Engineer: The target is a DUF695 domain-containing protein from Microvirga, with this sequence: MNWLSRIIGKQPASGGNYILPQQALFIRLDSHSLPAAIYEEYTLSGLESQLEVALGALGEIDGHARGAEDTIIYLYGRDAEAMYRAVERILKTHPLAQDASVTIRKGPPGTARYEIYTLN

The starting minibinder is: MILKVKLNDGETVEVDLDKYRLREVLVFFDEDGKLQYVDLRFVDNDDDDDDVVIVRLDFSDGRIRATRVKKEQ

Folding the sequences together gives this model.
């Protein structure tokens, strides 16, 4: 046993989500400028339920964050492009995802590799 | 160590870096390709999925301003 293993072993395992070499898919919804009827008829939880079904074992939704004008949904998994392909049709057709944007992160956290626009 | 962030409304968000770890840095650009937001997403070391702090740095008007964004399930 080397001394590095003893030092590293003192850190508790992180909770909630397991930290693996993971990729991320961030969905940025317009939560402000769509017609009010869309926000009245469709719910974020309904959209997230559809996303979760489409993702299956490819990844998981780690909640969302509401800003003043947008909402960010956090998806994590091993393959962000596979996750995007799995959810792409939902994002292109769901009323809450009009003019939404997608960020795929394949590198270390803190970088945006590219953006994919979903147009309705 | 305590990270203190003064928000746009004059309130201060304090992040105890012994209790939280920075999990994600998200960078958003506007339609002109200019930096719009940087989101700092901190998560609780103790496995509490609901105990998340998100600080949004807003670069939209040539200033750096901060707001707190609440994570929800």

Analyst: All structures and outcomes here are computed predictions, with no laboratory measurement behind them.

Engineer: What happens with V to I at position 55 of the binder?

Analyst: V55, on strand 5, has no lasting contact with the target. Predicted binding is about the same, so the starting sequence remains the working design. I55 makes no steady contact either, which probably explains why an extra carbon matters so little.

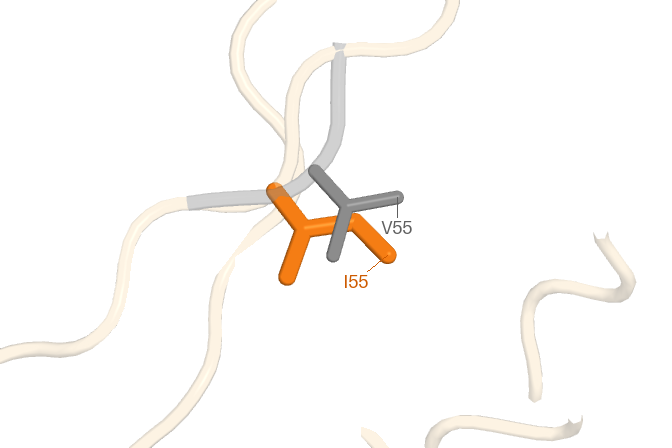
V to I at binder position 55, with the old side chain gray and the new one orange; target residues, otherwise blue, are too distant to be drawn. The close-ups each come from a single predicted structure, whose polar contacts are dashed; some don't hold up in repeat predictions, and the text doesn't count them.

Engineer: And F to G at position 29, on strand 3?

Analyst: F29 only grazes target R28. The design is a poorer predicted binder and is set aside. It has no reliable bound position. Glycine removes the side chain and frees the backbone, so it may destabilize the strand.

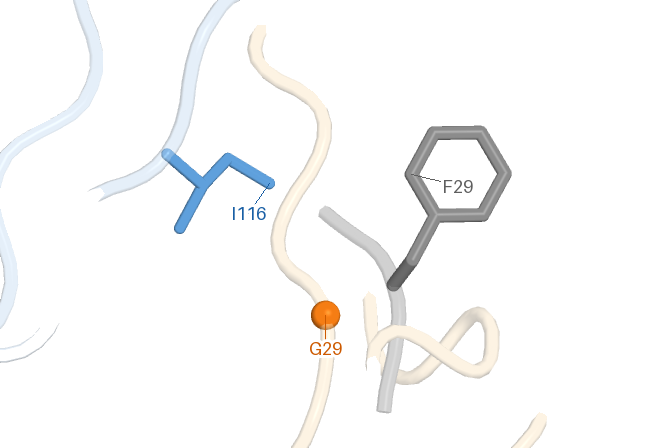
F to G at binder position 29, with target I116.

Engineer: How about D to N at position 39 with K to E at position 70?

Analyst: D39, on strand 4, brushes target I72, while K70, on strand 7, forms a backbone-to-backbone hydrogen bond with target R66. The pair is computed to be unfavorable and is dropped. The modelled complex is too uncertain to show which replacement is responsible.

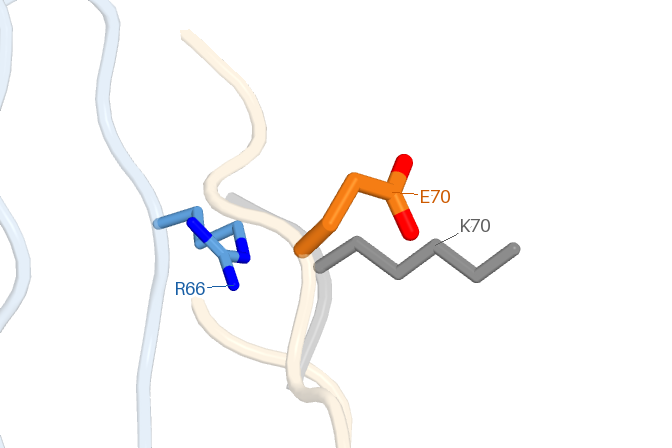
K to E at binder position 70, with target R66.

Engineer: What if K to E at position 70 comes with V to I at position 25 and V to P at position 27?

Analyst: K70 has that backbone bond. On strand 3, V25 rests against target G110 and V27 has no regular partner. The modelled interface is about as good as before, so the working design stands.

E70 keeps the backbone bond, which casts some suspicion on N39 in the previous design. I25 keeps its contact and adds a backbone hydrogen bond to target Y114, which P27 also touches. The binder shifts, its L26 trading target Y74 for T103 and its Q36 losing a hydrogen bond to target R28. Gains and losses may cancel.

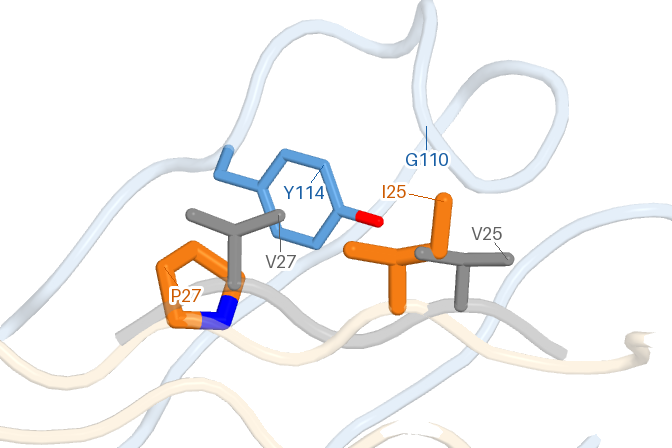
V to I at binder position 25 and V to P at position 27, with target G110 and Y114.

Engineer: What about R to M at position 23 and L to N at position 26?

Analyst: Both are on strand 3. R23 forms a salt bridge with target D62 and leans on target Y76, while L26 lies against target F26 and Y74. By the model, this design is less likely to bind, and it is not kept. No dependable arrangement emerges. Losing the charge pair or placing a polar amide against aromatic rings could each account for that.

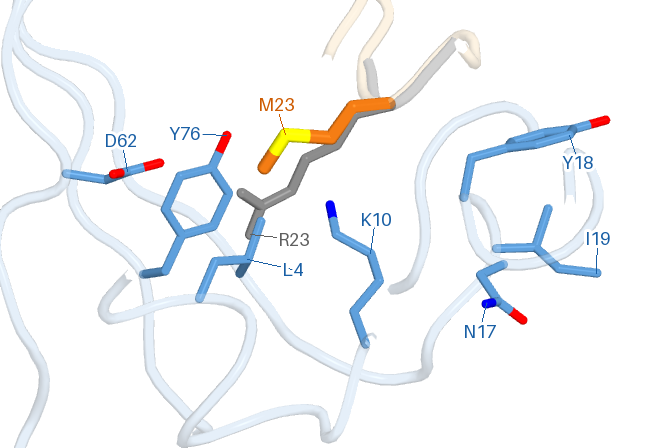
R to M at binder position 23, with target residues including D62 and Y76.

Engineer: And L to I at position 26 with F to H at position 28?

Analyst: L26 meets those same two rings, and F28, further along the strand, contacts target R28 and I72. The modelled interface deteriorates, so neither is carried forward. The binder cannot be placed with confidence. Isoleucine branches closer to the backbone and histidine is more polar, and either might spoil the packing.

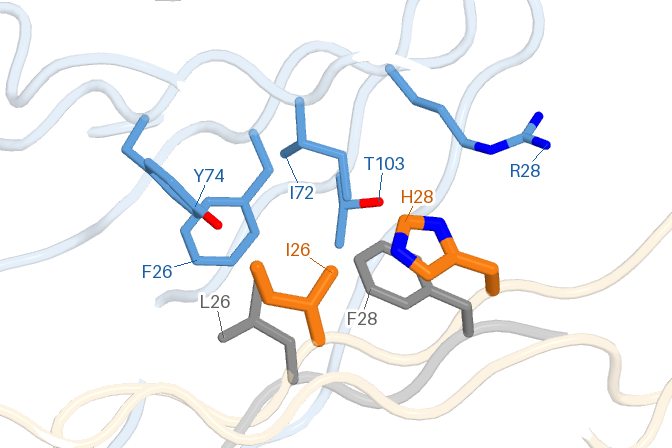
L to I at binder position 26 and F to H at position 28, with target F26, R28, I72, Y74 and T103.

Engineer: How does L to Q at position 26 fare with V to S at position 69?

Analyst: L26 covers target F26 and Y74, and V69, in a loop, sits against target A65 and R66. This is a poorer predicted binder, also discarded, and its contacts are uncertain. Both replacements make a hydrophobic contact residue polar. That suggests a need for nonpolar packing, though L26 has not been changed alone.

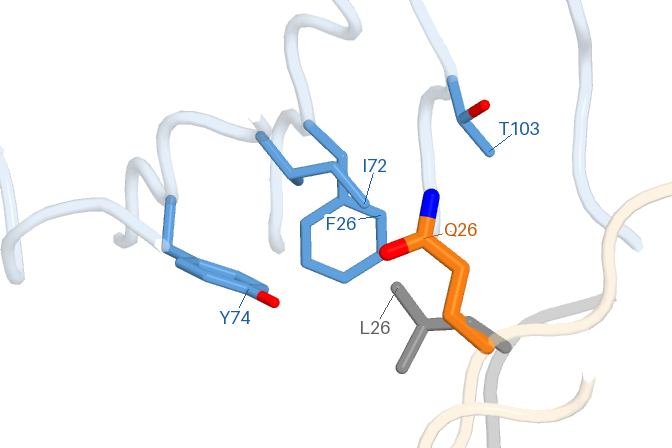
L to Q at binder position 26, with target F26, I72, Y74 and T103.

Engineer: Take V to P at position 27, V to I at position 55 and R to K at position 63.

Analyst: Neither valine touches the target consistently, nor does the loop residue R63. The modelled interface improves, and this becomes the working design.

P27 lies against target Y114, while I55 and K63 make no steady contact. As the binder shifts, its Y37 gains hydrogen bonds to target R28 and D70, and its L26 moves from target Y74 to I72. Binder F28 loses target I72, and binder Q36 loses its bond to target R28. Proline's ring packs well on aromatics and may contribute, but P27 brought no net gain in its earlier combination, so the credit is uncertain.

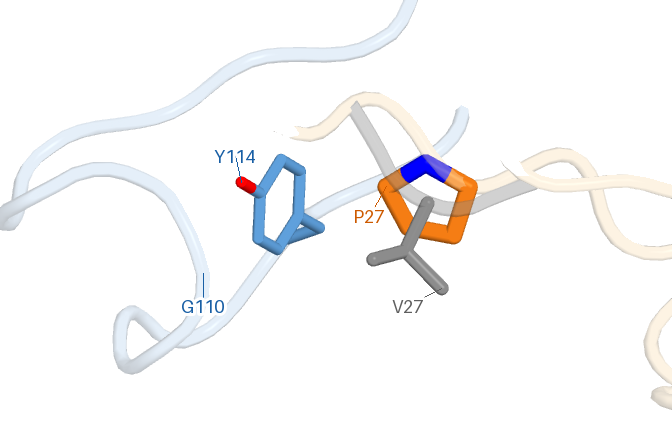
V to P at binder position 27, with target G110 and Y114.

Engineer: From there, what about R to M at position 23, E to I at position 24 and Q to Y at position 73?

Analyst: R23 now just brushes target P109, and the terminal Q73 skims target G63 and H64. E24, on strand 3, contacts target F26, hydrogen bonds to target Y76 and forms a salt bridge with target R105. The design is a far poorer predicted binder and is dropped. No trustworthy complex results. Isoleucine cannot make glutamate's polar bonds, making it a plausible but unisolated cause.

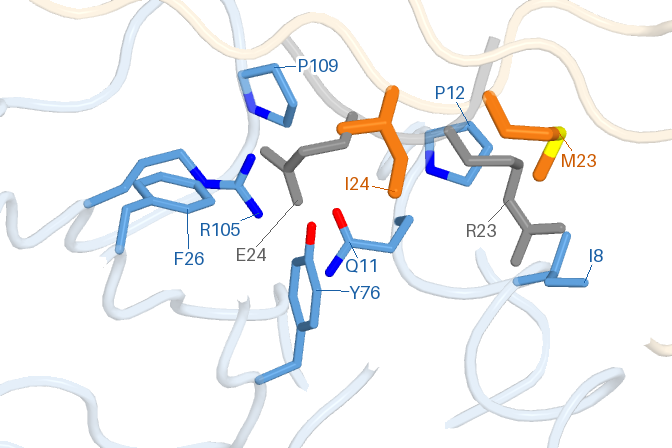
E to I at binder position 24 and R to M at position 23, with target residues including F26, Y76, R105 and P109.

Engineer: And E to K at position 24 alone?

Analyst: E24 has those same contacts with target F26, Y76 and R105. The replacement is computed to be strongly unfavorable, so glutamate stays. The binder finds no convincing placement, probably because lysine puts a positive charge beside target R105, turning attraction into repulsion.

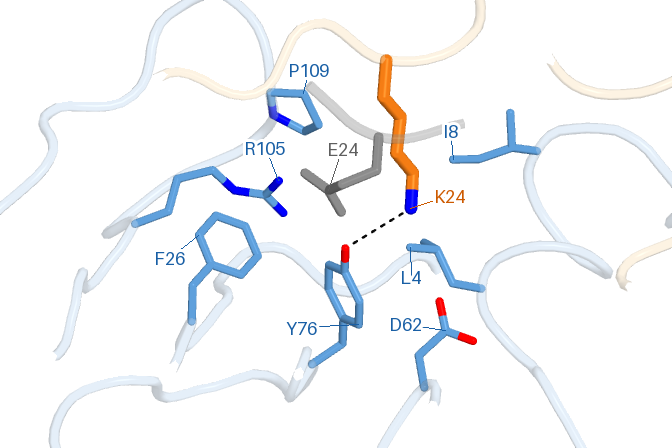
E to K at binder position 24, with target residues including F26, Y76 and R105.

Engineer: What comes of V to H at position 25 and V to D at position 69?

Analyst: V25 touches target G110 and has a backbone hydrogen bond to target Y114, while V69 meets target A65 and R66. The model makes this design much less likely to bind, and it is set aside.

H25 keeps valine's contacts, adding target P109 and a hydrogen bond to the target G110 backbone. D69 retains only target R66, and binder L26 and Y37 both lose target I72. Despite some new contacts elsewhere, a carboxylate near the methyl group of target A65 may be costly, though H25 could share the blame.

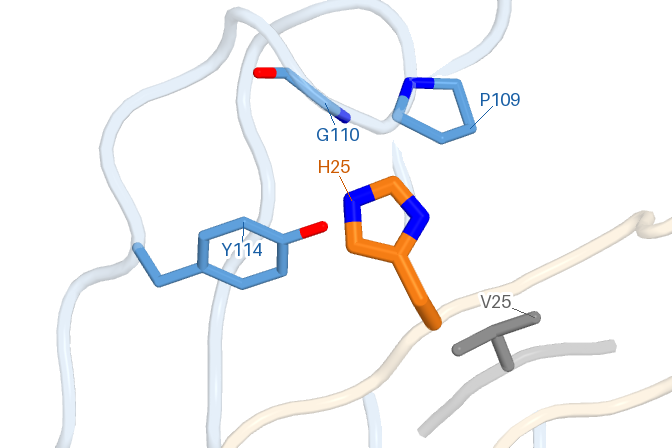
V to H at binder position 25, with target P109, G110 and Y114.

Engineer: How about V to L at position 69 and K to A at position 71?

Analyst: V69 contacts target A65 and R66, and K71, on strand 7, forms a salt bridge with target D62. This is a better predicted binder and becomes the working design.

L69 rests on target A65, and A71 lightly touches target H64 and A65. Binder R41 gains a hydrogen bond to the target D62 backbone, binder F28 regains target I72, and binder L26 moves to target Y114, although binder Y37 loses its hydrogen bonds. The lysine's salt bridge appears dispensable, perhaps because the rearranged packing compensates.

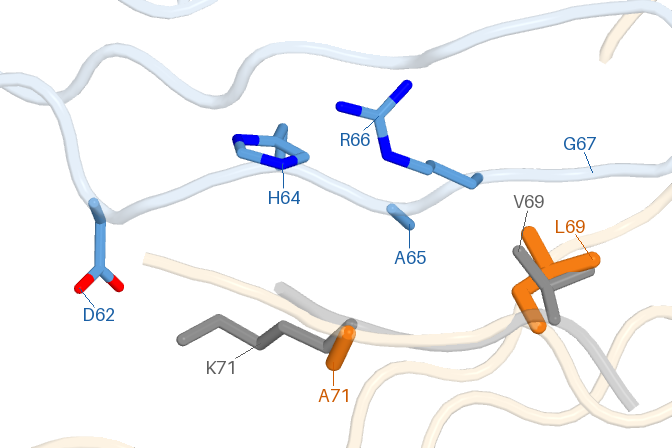
V to L at binder position 69 and K to A at position 71, with target D62, H64, A65, R66 and G67.

Engineer: What does K to E at position 70 do by itself?

Analyst: K70 pairs through its backbone with target R66. Predicted binding is essentially unchanged, and lysine stays. E70 preserves that bond, which likely explains the tolerance. Binder R41 loses a hydrogen bond to target Y76, and binder E72 its salt bridge to target R66, without evident cost.

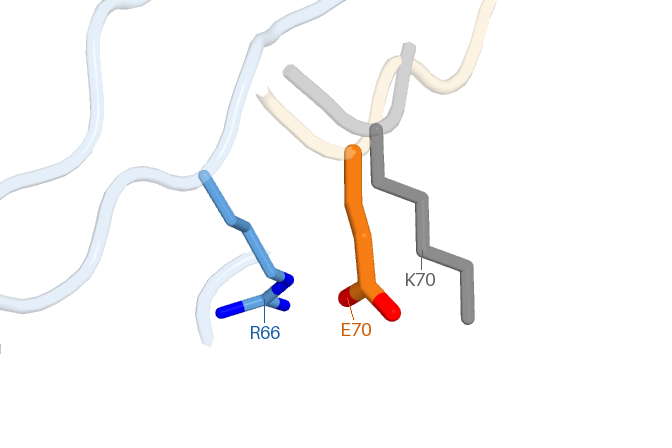
K to E at binder position 70, with target R66.

Engineer: And V to I at position 25 with F to I at position 28?

Analyst: V25 now has only its backbone bond to target Y114, while F28 contacts target R28 and I72. The pair is computed to be favorable, and both enter the working design. I25 keeps the bond and reaches target G110, while I28 touches only target R28. The extra carbon at position 25 may fill space beside the glycine, but the two effects are not separated.

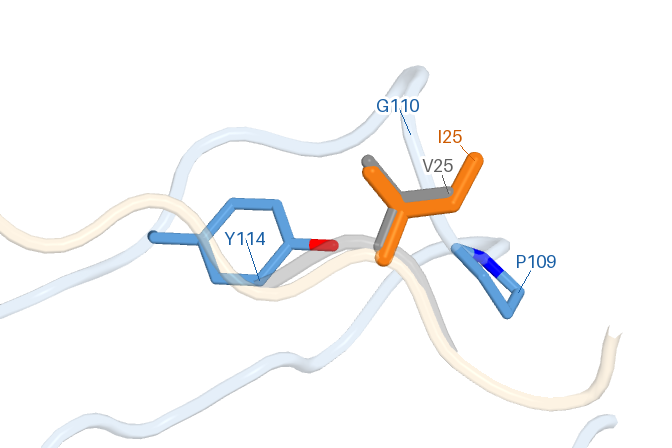
V to I at binder position 25, with target P109, G110 and Y114.

Engineer: What about L to A at position 69 and A to R at position 71?

Analyst: L69 sits on target A65, and A71 grazes target H64 and A65. The modelled interface deteriorates sharply, so the working design stands.

R71 forms a salt bridge with target D62, but A69 has no steady contact. The binder shifts, and its K70 loses the backbone bond to target R66. The added charge pair apparently cannot make up for lost packing and strand pairing.

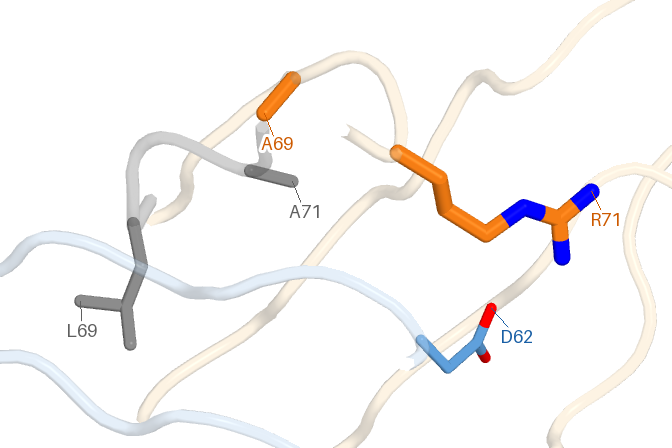
L to A at binder position 69 and A to R at position 71, with target D62 and the old binder superimposed on the new pose.

Engineer: How do E to H at position 24 and F to W at position 29 fare?

Analyst: E24 engages target F26, Y76 and R105, and F29 now lies against target I116. The result is a far poorer predicted binder and is not kept.

W29 still meets target I116. H24 contacts target F26, Y74 and Y76 and hydrogen bonds to target R105, but the salt bridge and the bond to target Y76 are gone. Binder I25 and L26 also lose some packing. The missing negative charge is the likelier cause, consistent with the other replacements at position 24.

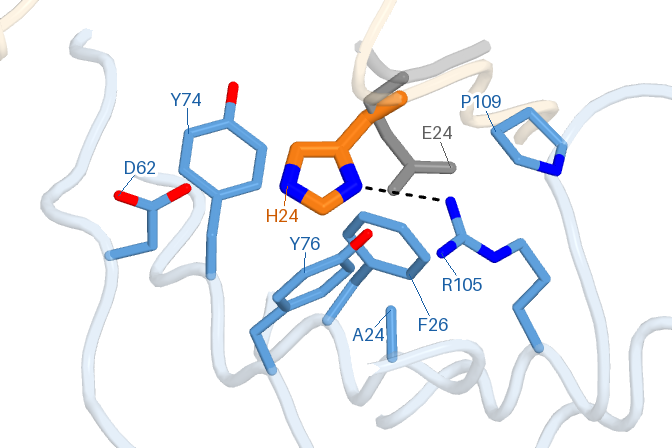
E to H at binder position 24, with target residues including F26, Y74, Y76 and R105.

Engineer: And K to E at position 70 in the current working design?

Analyst: K70 still bonds to the backbone of target R66. By the model, binding is about equally likely, and lysine is retained. E70 keeps the backbone bond, while binder E72 again loses its salt bridge to target R66, suggesting that this bridge contributes little.

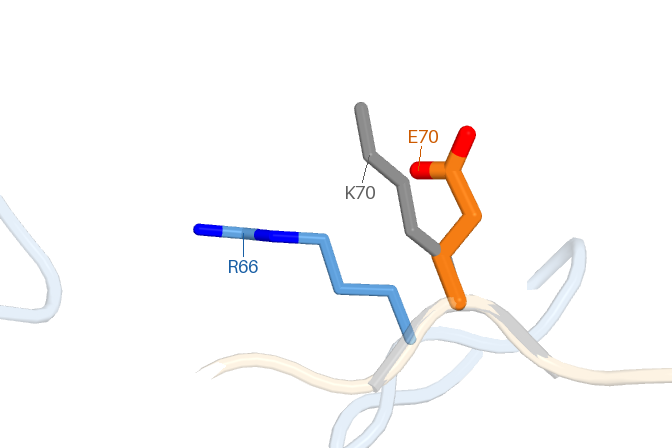
K to E at binder position 70, beside target R66.

Engineer: What happens with I to V at position 54?

Analyst: I54, on strand 5, touches target A65 and Y74. The design is more likely to bind, by the model, and becomes the working design.

V54 keeps only target A65. Binder L69 gains target R66, binder A71 settles against target A65, and binder Q73 hydrogen bonds to target D62. Binder E72 gives up a hydrogen bond to target H64 and its salt bridge. The smaller side chain may let the binder's tail fit more closely.

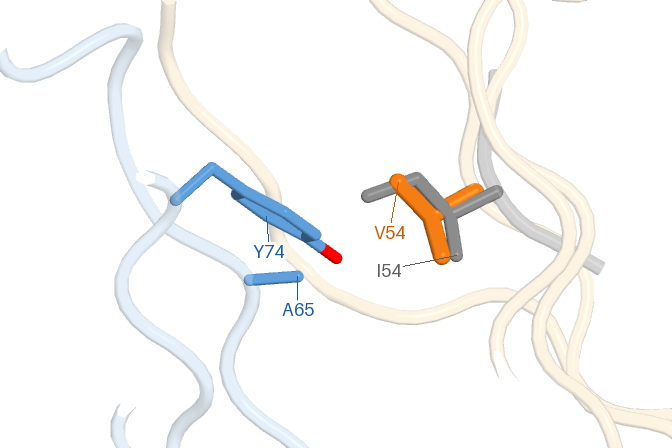
I to V at binder position 54, with target A65 and Y74.

Engineer: What about F to R at position 29, R to L at position 41 and L to T at position 69?

Analyst: F29 contacts target I116, and L69 spans target A65, R66 and G67. R41, on strand 4, forms a salt bridge with target D62, hydrogen bonds to that residue's backbone and to target Y76, and rests on target Y74. The combination is computed to be highly unfavorable and is dropped.

R29 still reaches target I116, but L41 only skims the two tyrosines and T69 hardly meets leucine's former partners. Losing the arginine's polar network and loosening the loop's packing probably both contribute.

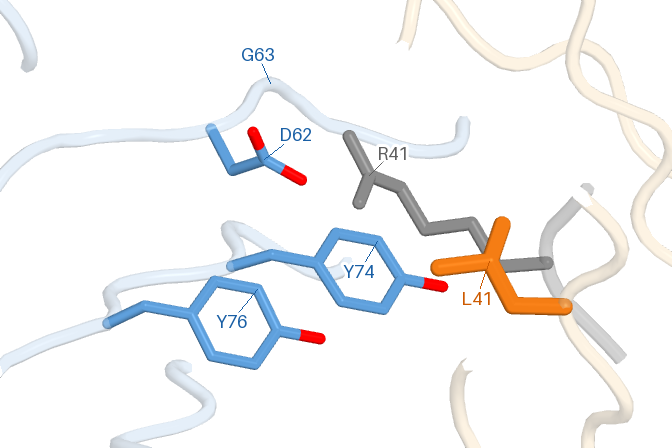
R to L at binder position 41, with target D62, G63, Y74 and Y76.

Engineer: Which design is best overall?

Analyst: The one carrying I25, P27, I28, V54, I55, K63, L69 and A71. It is a far better predicted binder than the start, with a confidently modelled interface: MILKVKLNDGETVEVDLDKYRLREILPIFDEDGKLQYVDLRFVDNDDDDDDVVVIRLDFSDGKIRATRLKAEQ

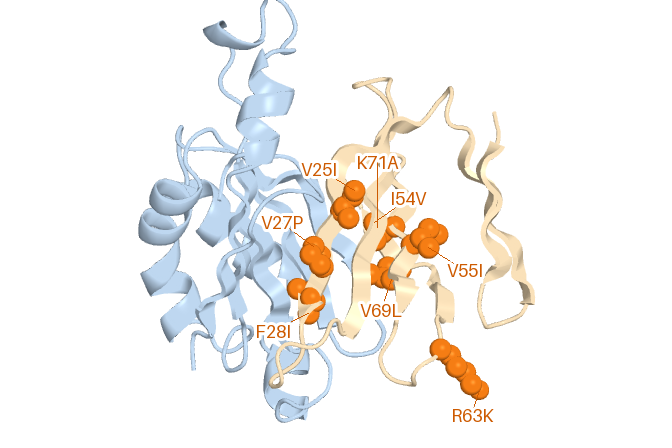
The whole final complex, with the target pale blue, the binder pale orange and side chains that differ from the start as orange spheres.

Engineer: What does this target want from a binder?

Analyst: The predictions favor two charged anchors: glutamate at binder position 24 for target R105 and Y76, and, on less direct evidence, arginine at 41 for target D62 and Y76. Binder R23 and R56 add salt bridges to target D62 and D70 respectively, and binder Y37 hydrogen bonds to target R28 and D70.

They also favor a nonpolar run on strand 3, with binder I25, L26, P27, I28 and F29 covering target G110, F26, I72, Y114, R28 and I116. Around target A65, the preferred binder combination is valine at 54, leucine at 69 and alanine at 71. Binder positions 70 and 72 pair through their backbones with target R66 and H64, and 70 accepts either lysine or glutamate.

Above all, the predictions argue against losing the negative charge at binder position 24. They also disfavor glycine at 29 and, judging from combined replacements, polar residues at 26, small or polar residues at 69, and leucine at 41.